Client: The target is bS18, a protein of the small ribosomal subunit, from the Microgenomates group.
Target sequence: MEEVKTRSKKFCHFCKTRTEPRYFDMQSLRRHLSDRGRIVPKMRTGTCAKHQRIVGREIKRARHLAILPFTIRI
The starting antibody Fv: VH: QVQLQQSAAELARPGASVKMSCKASGYTFTKHLMHWIKQRPGQGLEWIGYIIPEVGKAEYNQKFRDKTTLTADKSSSTAYMQLSSLTSEDSAVYYCARNLPGIWSFAYWGQGTLVTVSA VL: QAVVTQESALTTSPGETVTLTCRSSTGAVTEGHYANWVQEKPDHLFTGLIGGTSKRIPGVPARFSGSLIGDKAALTITGAQTEDEAIYFCALQYFSISVFGGGTKLTVL

Folding the sequences together gives this model.
Amino acid sequence: MEEVKTRSKKFCHFCKTRTEPRYFDMQSLRRHLSDRGRIVPKMRTGTCAKHQRIVGREIKRARHLAILPFTIRI
Amino acid sequence: QVQLQQSAAELARPGASVKMSCKASGYTFTKHLMHWIKQRPGQGLEWIGYIIPEVGKAEYNQKFRDKTTLTADKSSSTAYMQLSSLTSEDSAVYYCARNLPGIWSFAYWGQGTLVTVSA
Amino acid sequence: QAVVTQESALTTSPGETVTLTCRSSTGAVTEGHYANWVQEKPDHLFTGLIGGTSKRIPGVPARFSGSLIGDKAALTITGAQTEDEAIYFCALQYFSISVFGGGTKLTVL
Repeated sequence: MEEVKTRSKKFCHFCKTRTEPRYFDMQSLRRHLSDRGRIVPKMRTGTCAKHQRIVGREIKRARHLAILPFTIRI
Repeated sequence: QVQLQQSAAELARPGASVKMSCKASGYTFTKHLMHWIKQRPGQGLEWIGYIIPEVGKAEYNQKFRDKTTLTADKSSSTAYMQLSSLTSEDSAVYYCARNLPGIWSFAYWGQGTLVTVSA
Repeated sequence: QAVVTQESALTTSPGETVTLTCRSSTGAVTEGHYANWVQEKPDHLFTGLIGGTSKRIPGVPARFSGSLIGDKAALTITGAQTEDEAIYFCALQYFSISVFGGGTKLTVL
């Protein structure tokens, strides 16, 4: 049960630092994208469910503005 | 219909600063990026950067980071570019351009603002 | 820094099909480069044609199409017209920056 152990031993970066994901913060959001541009699951990053929903929303907004690509093979 | 109206030509001396404008109409200004592009005489195009009007955040081509400042005024639907410490290399036509939603693009262009820097 | 290369000049005739190409110094052009095509007419009249490799900008005539051909992005004008005489720039996106090519002067005789 790696997910349960990881959850109990990891803390959400956004909770710990009292920050929020933002669509204009490219470096913060980039950490939540895979090499192919897919949104990384919360258990991989240790992000809590609340902040994971916000990450998803902000990434979609960045993609709509064309700031973040859907495919990362540049 | 999307329209980008740019401010009049500027004549300036070396070392001065100029600020030009790009007034947007025909769409919701805060929902799209605004790009800025430079064209020197006899040369191609150089991408300067973009502004995100909703939040006033800009991203720059590194070449232009110390030269340019991009801003936006949501109430007037106007983007601005300021050039500082002018040199003859800054003599060019400067354009604003808007992308399509979700697609990095230069879909709609302003008419350009000519900047002439002369001693 | 990446260099984007285009033909310097091409000549075609009314009714002919012509293809302009756009090459990246970093390797093959892919969908992730979001190839753009822009037309410049006298005097400094710029209009967007294609974004995202193949997405035609609203209002652009259907004779303009964008694609990937081999390792390059391509703009194809099917049935060129005399008013298509212009300079055509491509631009490729490298993450958060764009690089323009030198432009292709298209002559329609």
Where does it sit on the target?

Consultant: On a largely hydrophobic site of loops and helices, taking in target Tyr23, Phe24, Met26, Arg30 and the stretch from Arg63 to Phe70. Numbering is sequential along each chain, not an antibody scheme, and antibody residues are marked heavy or light. All structures and outcomes here come from computation, not experiment.

Client: The first variant changes heavy isoleucine 52 to phenylalanine, heavy proline 101 to lysine, heavy isoleucine 103 to proline and light glutamine 93 to arginine. Heavy Ile52 rests against target Tyr23, Phe24 and Ile67, heavy Pro101 grazes target His64, and the other two graze target Ala66. Would this be expected to raise or lower binding?

Consultant: Neither; predicted binding stays about the same, so the start remains the baseline. Light Arg93 hydrogen-bonds to the backbone of target Ala66 and Ile67 and meets Pro69. Heavy Phe52 trades target Phe24 for Leu65, while heavy Lys101 and Pro103 remain peripheral. Gains and losses may be cancelling.

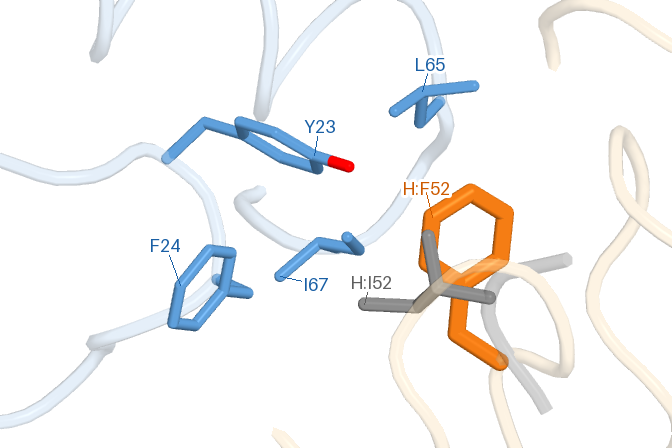
Heavy isoleucine 52 to phenylalanine beside target Tyr23, Phe24, Leu65 and Ile67, with the old side chain gray, the new one orange and the target blue. Dashes in these pictures mark polar contacts in a single prediction; only those that persist from model to model count as bonds in the text.

Client: Briefly: heavy proline 101 to lysine alone, where the proline grazes target His64, and binding?

Consultant: No predicted effect. The lysine finds no lasting contact, and the proline probably offers little to lose.

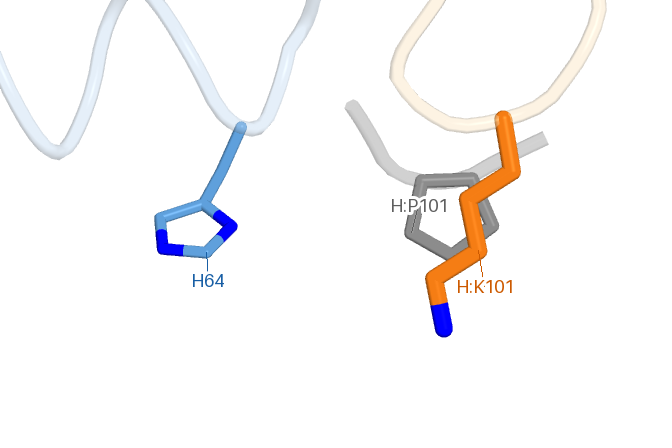
Heavy proline 101 to lysine, near target His64.

Client: Heavy Gly102, in CDR-H3, makes a backbone-to-backbone hydrogen bond with target His64. Statement: glycine 102 to lysine would impair recognition. True?

Consultant: Not true; predicted recognition improves, and this becomes the baseline. The lysine keeps the backbone bond and lies against target His64 and Phe70. Its long hydrocarbon stem probably covers ring surfaces that glycine, with no side chain, cannot reach.

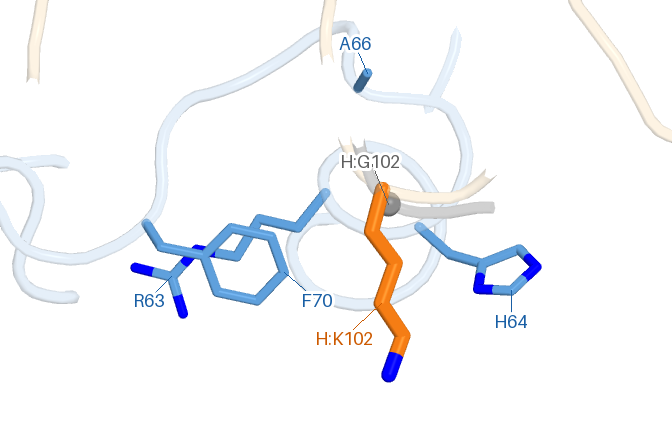
Heavy glycine 102 to lysine, with target Arg63, His64, Ala66 and Phe70.

Client: In this baseline, light Phe95 leans on target Arg30 and Leu68. Would phenylalanine 95 to leucine be expected to raise or lower binding?

Consultant: Neither; it is predicted to leave binding unchanged, and the baseline stays. The leucine only brushes target Arg30, while heavy Leu33 picks up target Leu65. The ring's contacts seem dispensable.

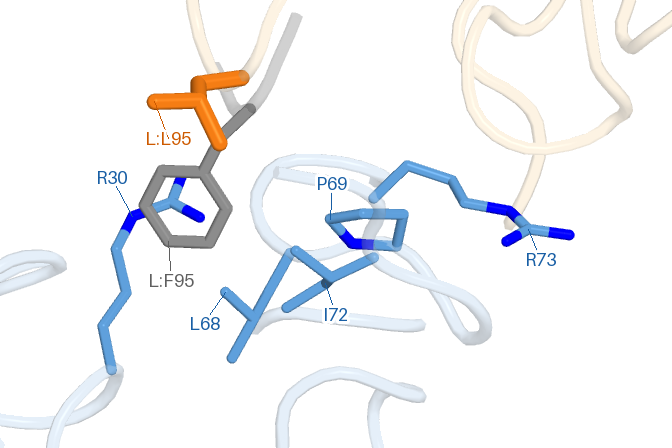
Light phenylalanine 95 to leucine, with target Arg30, Leu68, Pro69, Ile72 and Arg73.

Client: Now take heavy histidine 32 to leucine, heavy glutamate 54 to leucine, heavy asparagine 99 to tyrosine and light phenylalanine 95 to aspartate. Heavy His32 has no stable contact, heavy Glu54 skims target Tyr23, heavy Asn99 skims target Leu65 and Ala66, and light Phe95 meets target Arg30 and Leu68. Briefly, their effect on binding?

Consultant: They impair predicted binding severely and are dropped. Light Asp95 forms a salt bridge with target Arg30, heavy Tyr99 presses on target Ala66, and the leucines add nothing. But the antibody shifts, and heavy Lys102 stops packing against target His64. The bulky tyrosine may displace the loop, though no mutation can be blamed individually.

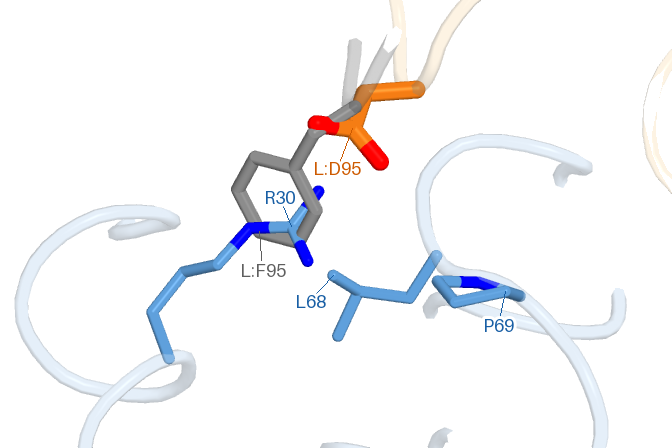
Light phenylalanine 95 to aspartate, with target Arg30, Leu68 and Pro69.

Client: Light Gln93, in CDR-L3, only just reaches target Ala66 and Ile67. Statement: glutamine 93 to arginine alone would impair recognition. True?

Consultant: Not true; recognition is predicted to improve, and the arginine joins heavy Lys102 in the baseline. It hydrogen-bonds to the backbone of target Ala66 and Ile67, plausibly because its longer side chain brings donors within reach of the loop's carbonyls. These bonds also appear in the first variant without a net gain, so the surrounding residues seem to matter.

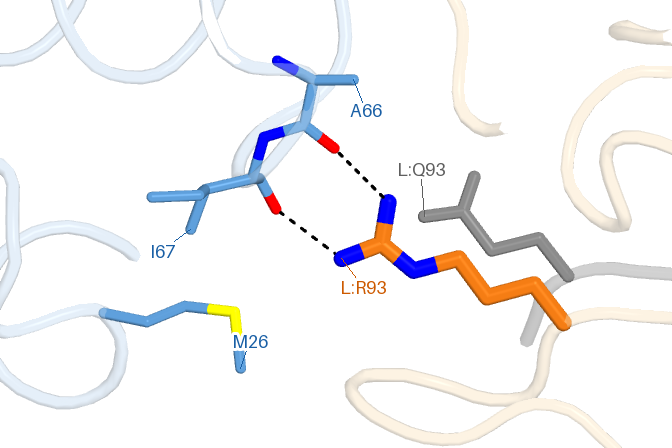
Light glutamine 93 to arginine, with target Met26, Ala66 and Ile67.

Client: Light Phe95 now lies against target Met26, Gln27 and Arg30. On this baseline, would phenylalanine 95 to leucine be expected to raise or lower binding?

Consultant: Neither, most likely, so it is not kept. The leucine retains just a faint touch on target Met26, again suggesting that this patch contributes little.

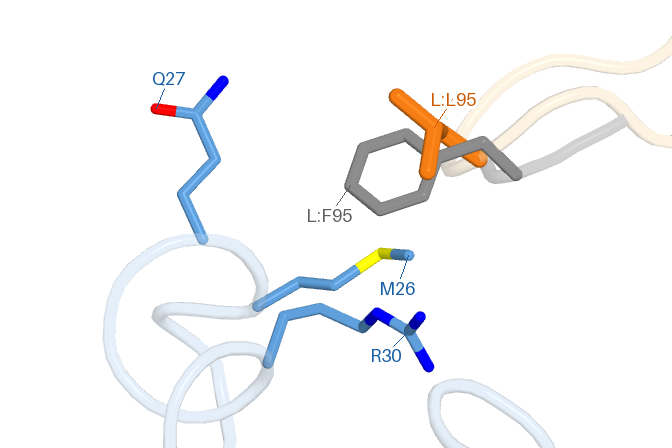
Light phenylalanine 95 to leucine, with target Met26, Gln27 and Arg30.

Client: Heavy Leu33, in CDR-H1, sits against target Leu65 and Ile67. Briefly: leucine 33 to isoleucine and binding?

Consultant: No effect is predicted, and the leucine stays. Isoleucine reaches the same partners, with minor reshuffling around target Ile67. This hydrophobic spot apparently accepts either branching pattern.

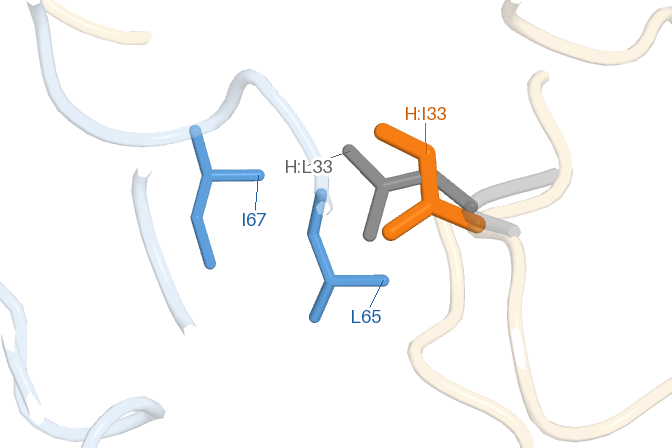
Heavy leucine 33 to isoleucine, with target Leu65 and Ile67.

Client: Heavy Val55, in CDR-H2, nestles against target Tyr23 and Phe24. Statement: valine 55 to phenylalanine would impair recognition. True?

Consultant: True; predicted recognition is badly impaired, so the valine stays. Phenylalanine touches the same residues, so the contacts don't explain the drop. Perhaps a large ring fits poorly where a compact side chain sits comfortably.

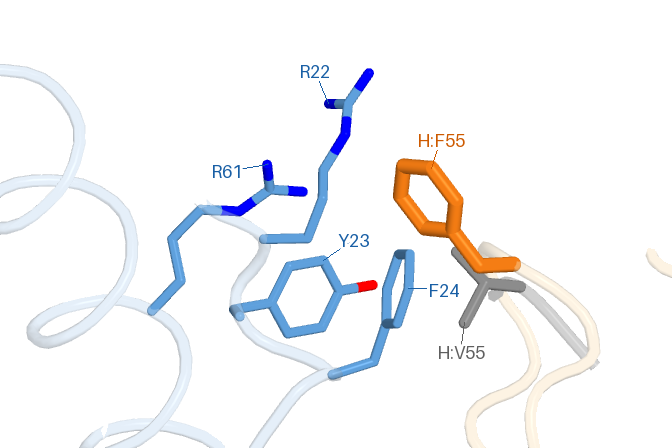
Heavy valine 55 to phenylalanine, with target Arg22, Tyr23, Phe24 and Arg61.

Client: In the current baseline, heavy Asn99 hydrogen-bonds to the backbone of target Leu65. Would asparagine 99 to aspartate be expected to raise or lower binding?

Consultant: It is predicted to lower it, and the asparagine is retained. Aspartate hardly reaches target Leu65, and heavy Lys102 loses both its backbone bond to target His64 and its contact with Phe70. Asparagine's amide can donate a hydrogen bond to a carbonyl, whereas a carboxylate cannot, and losing that anchor may unsettle the rest of CDR-H3.

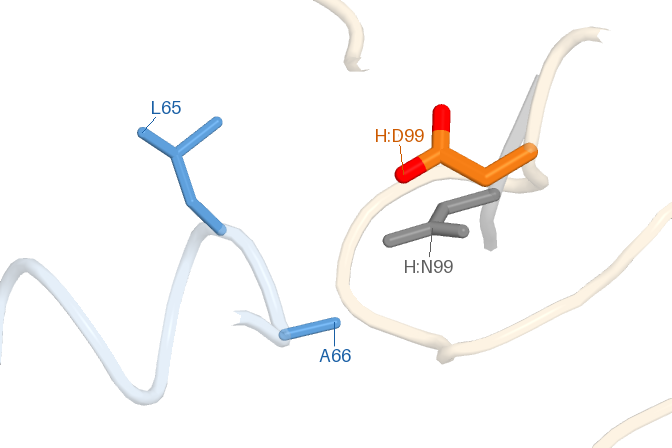
Heavy asparagine 99 to aspartate, with target Leu65 and Ala66.

Client: Back to light Phe95, against target Met26, Gln27 and Arg30. Briefly: phenylalanine 95 to serine and binding?

Consultant: No predicted effect, so the baseline holds. Serine merely skims target Met26. If even a small polar residue serves, the position probably carries little of the interface.

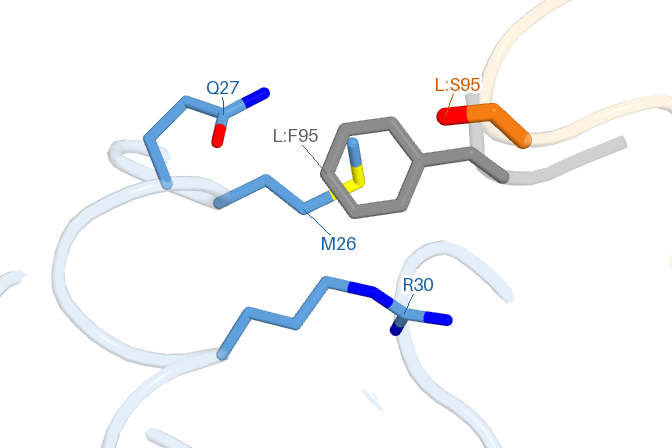
Light phenylalanine 95 to serine, with target Met26, Gln27 and Arg30.

Client: Light Gly32, in CDR-L1, grazes target Ile72. Statement: glycine 32 to asparagine would impair recognition. True?

Consultant: Not true; modelled recognition stays steady, and the glycine remains. Asparagine makes fuller contact with target Ile72, but a polar amide against a hydrocarbon at the site's edge presumably earns little.

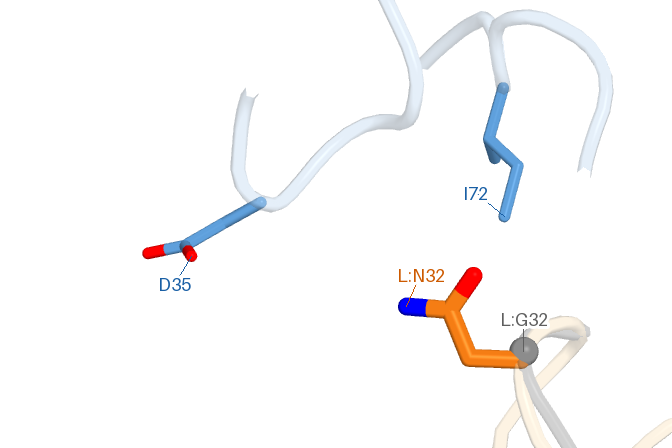
Light glycine 32 to asparagine, with target Asp35 and Ile72.

Client: Heavy Lys57 lies along target Phe24. Would lysine 57 to arginine be expected to raise or lower binding?

Consultant: Neither; predicted binding is unchanged, and so is the baseline. Arginine meets the same ring, and one long, positively charged side chain seems as good as the other.

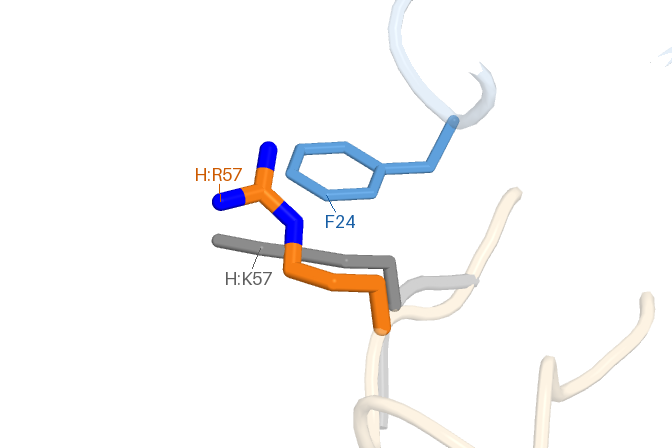
Heavy lysine 57 to arginine, with target Phe24.

Client: Consider heavy isoleucine 52 to valine, heavy lysine 57 to tyrosine, heavy proline 101 to arginine and light phenylalanine 95 to leucine. Heavy Ile52 contacts target Tyr23, Phe24 and Ile67, heavy Lys57 target Phe24, and light Phe95 target Met26, Gln27 and Arg30; heavy Pro101 grazes target His64. Briefly, their effect on binding?

Consultant: They improve predicted binding, and all four enter the baseline. Heavy Tyr57 rests on target Phe24 and heavy Arg101 on target His64. Heavy Val52 keeps only target Tyr23, and light Leu95 brushes target Met26 and Arg30. Ring-to-ring packing by the tyrosine could help, as could arginine's flat tip, which lysine lacks, against the histidine. The leucine is neutral alone, but the credit cannot be assigned further.

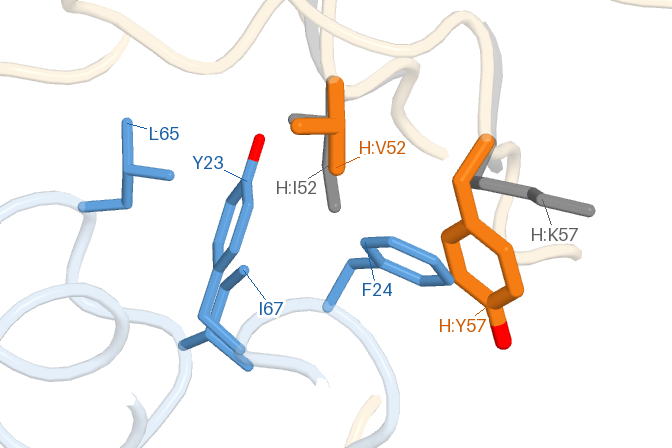
Heavy isoleucine 52 to valine and lysine 57 to tyrosine, with target Tyr23, Phe24, Leu65 and Ile67.

Client: Take heavy tyrosine 57 to aspartate, heavy lysine 102 to leucine, light arginine 93 to histidine and light serine 96 to threonine. Heavy Tyr57 covers target Phe24, and heavy Lys102 bonds to the target His64 backbone and lies against His64 and Phe70. Light Arg93 bonds to the backbone of target Ala66 and Ile67, and light Ser96 grazes target Met26. Statement: these mutations would impair recognition. True?

Consultant: True; predicted recognition falls sharply, and the baseline stands. The variant cannot be placed reliably on the target, so its contacts are unknown. Replacing several well-engaged side chains at once is a plausible cause, but their shares cannot be separated.

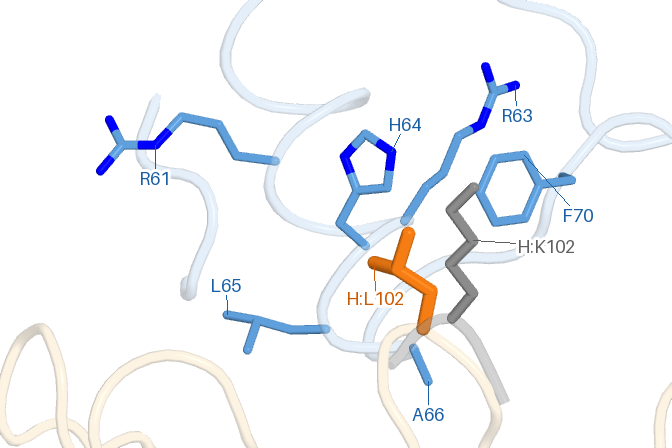
Heavy lysine 102 to leucine, with the variant laid onto the earlier design's pose beside target Arg61, Arg63, His64, Leu65, Ala66 and Phe70.

Client: Which design comes out best overall?

Consultant: The one carrying heavy Val52, Tyr57, Arg101 and Lys102 with light Arg93 and Leu95. Its predicted binding is far better than the start's, though confidence in the modelled interface is only moderate.
Its sequence: VH: QVQLQQSAAELARPGASVKMSCKASGYTFTKHLMHWIKQRPGQGLEWIGYIVPEVGYAEYNQKFRDKTTLTADKSSSTAYMQLSSLTSEDSAVYYCARNLRKIWSFAYWGQGTLVTVSA VL: QAVVTQESALTTSPGETVTLTCRSSTGAVTEGHYANWVQEKPDHLFTGLIGGTSKRIPGVPARFSGSLIGDKAALTITGAQTEDEAIYFCALRYLSISVFGGGTKLTVL

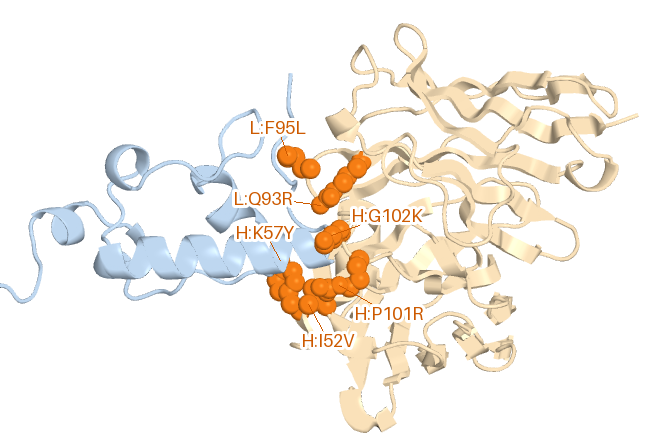
The whole final complex, with the target pale blue, the antibody pale orange and the side chains that differ from the start as orange spheres.

Client: What does this target want from a binder?

Consultant: The predictions favor hydrogen bonds to the target backbone from His64 to Ile67, with packing around them. That means an amide at heavy 99, arginine at light 93, and lysine at heavy 102, bonding through its backbone while its side chain covers target His64 and Phe70. Heavy 33 suits leucine or isoleucine against target Leu65 and Ile67, and heavy 55 a compact valine against target Tyr23 and Phe24. Heavy Val52, Tyr57 and Arg101 are favored only as part of a group, while light 95 accepts phenylalanine, leucine or serine.

The predictions argue against a large ring at heavy 55, aspartate at heavy 99, and replacing heavy Tyr57, heavy Lys102 and light Arg93 together. An extra contact, even a salt bridge, is no assurance of a predicted gain when the central contacts slip.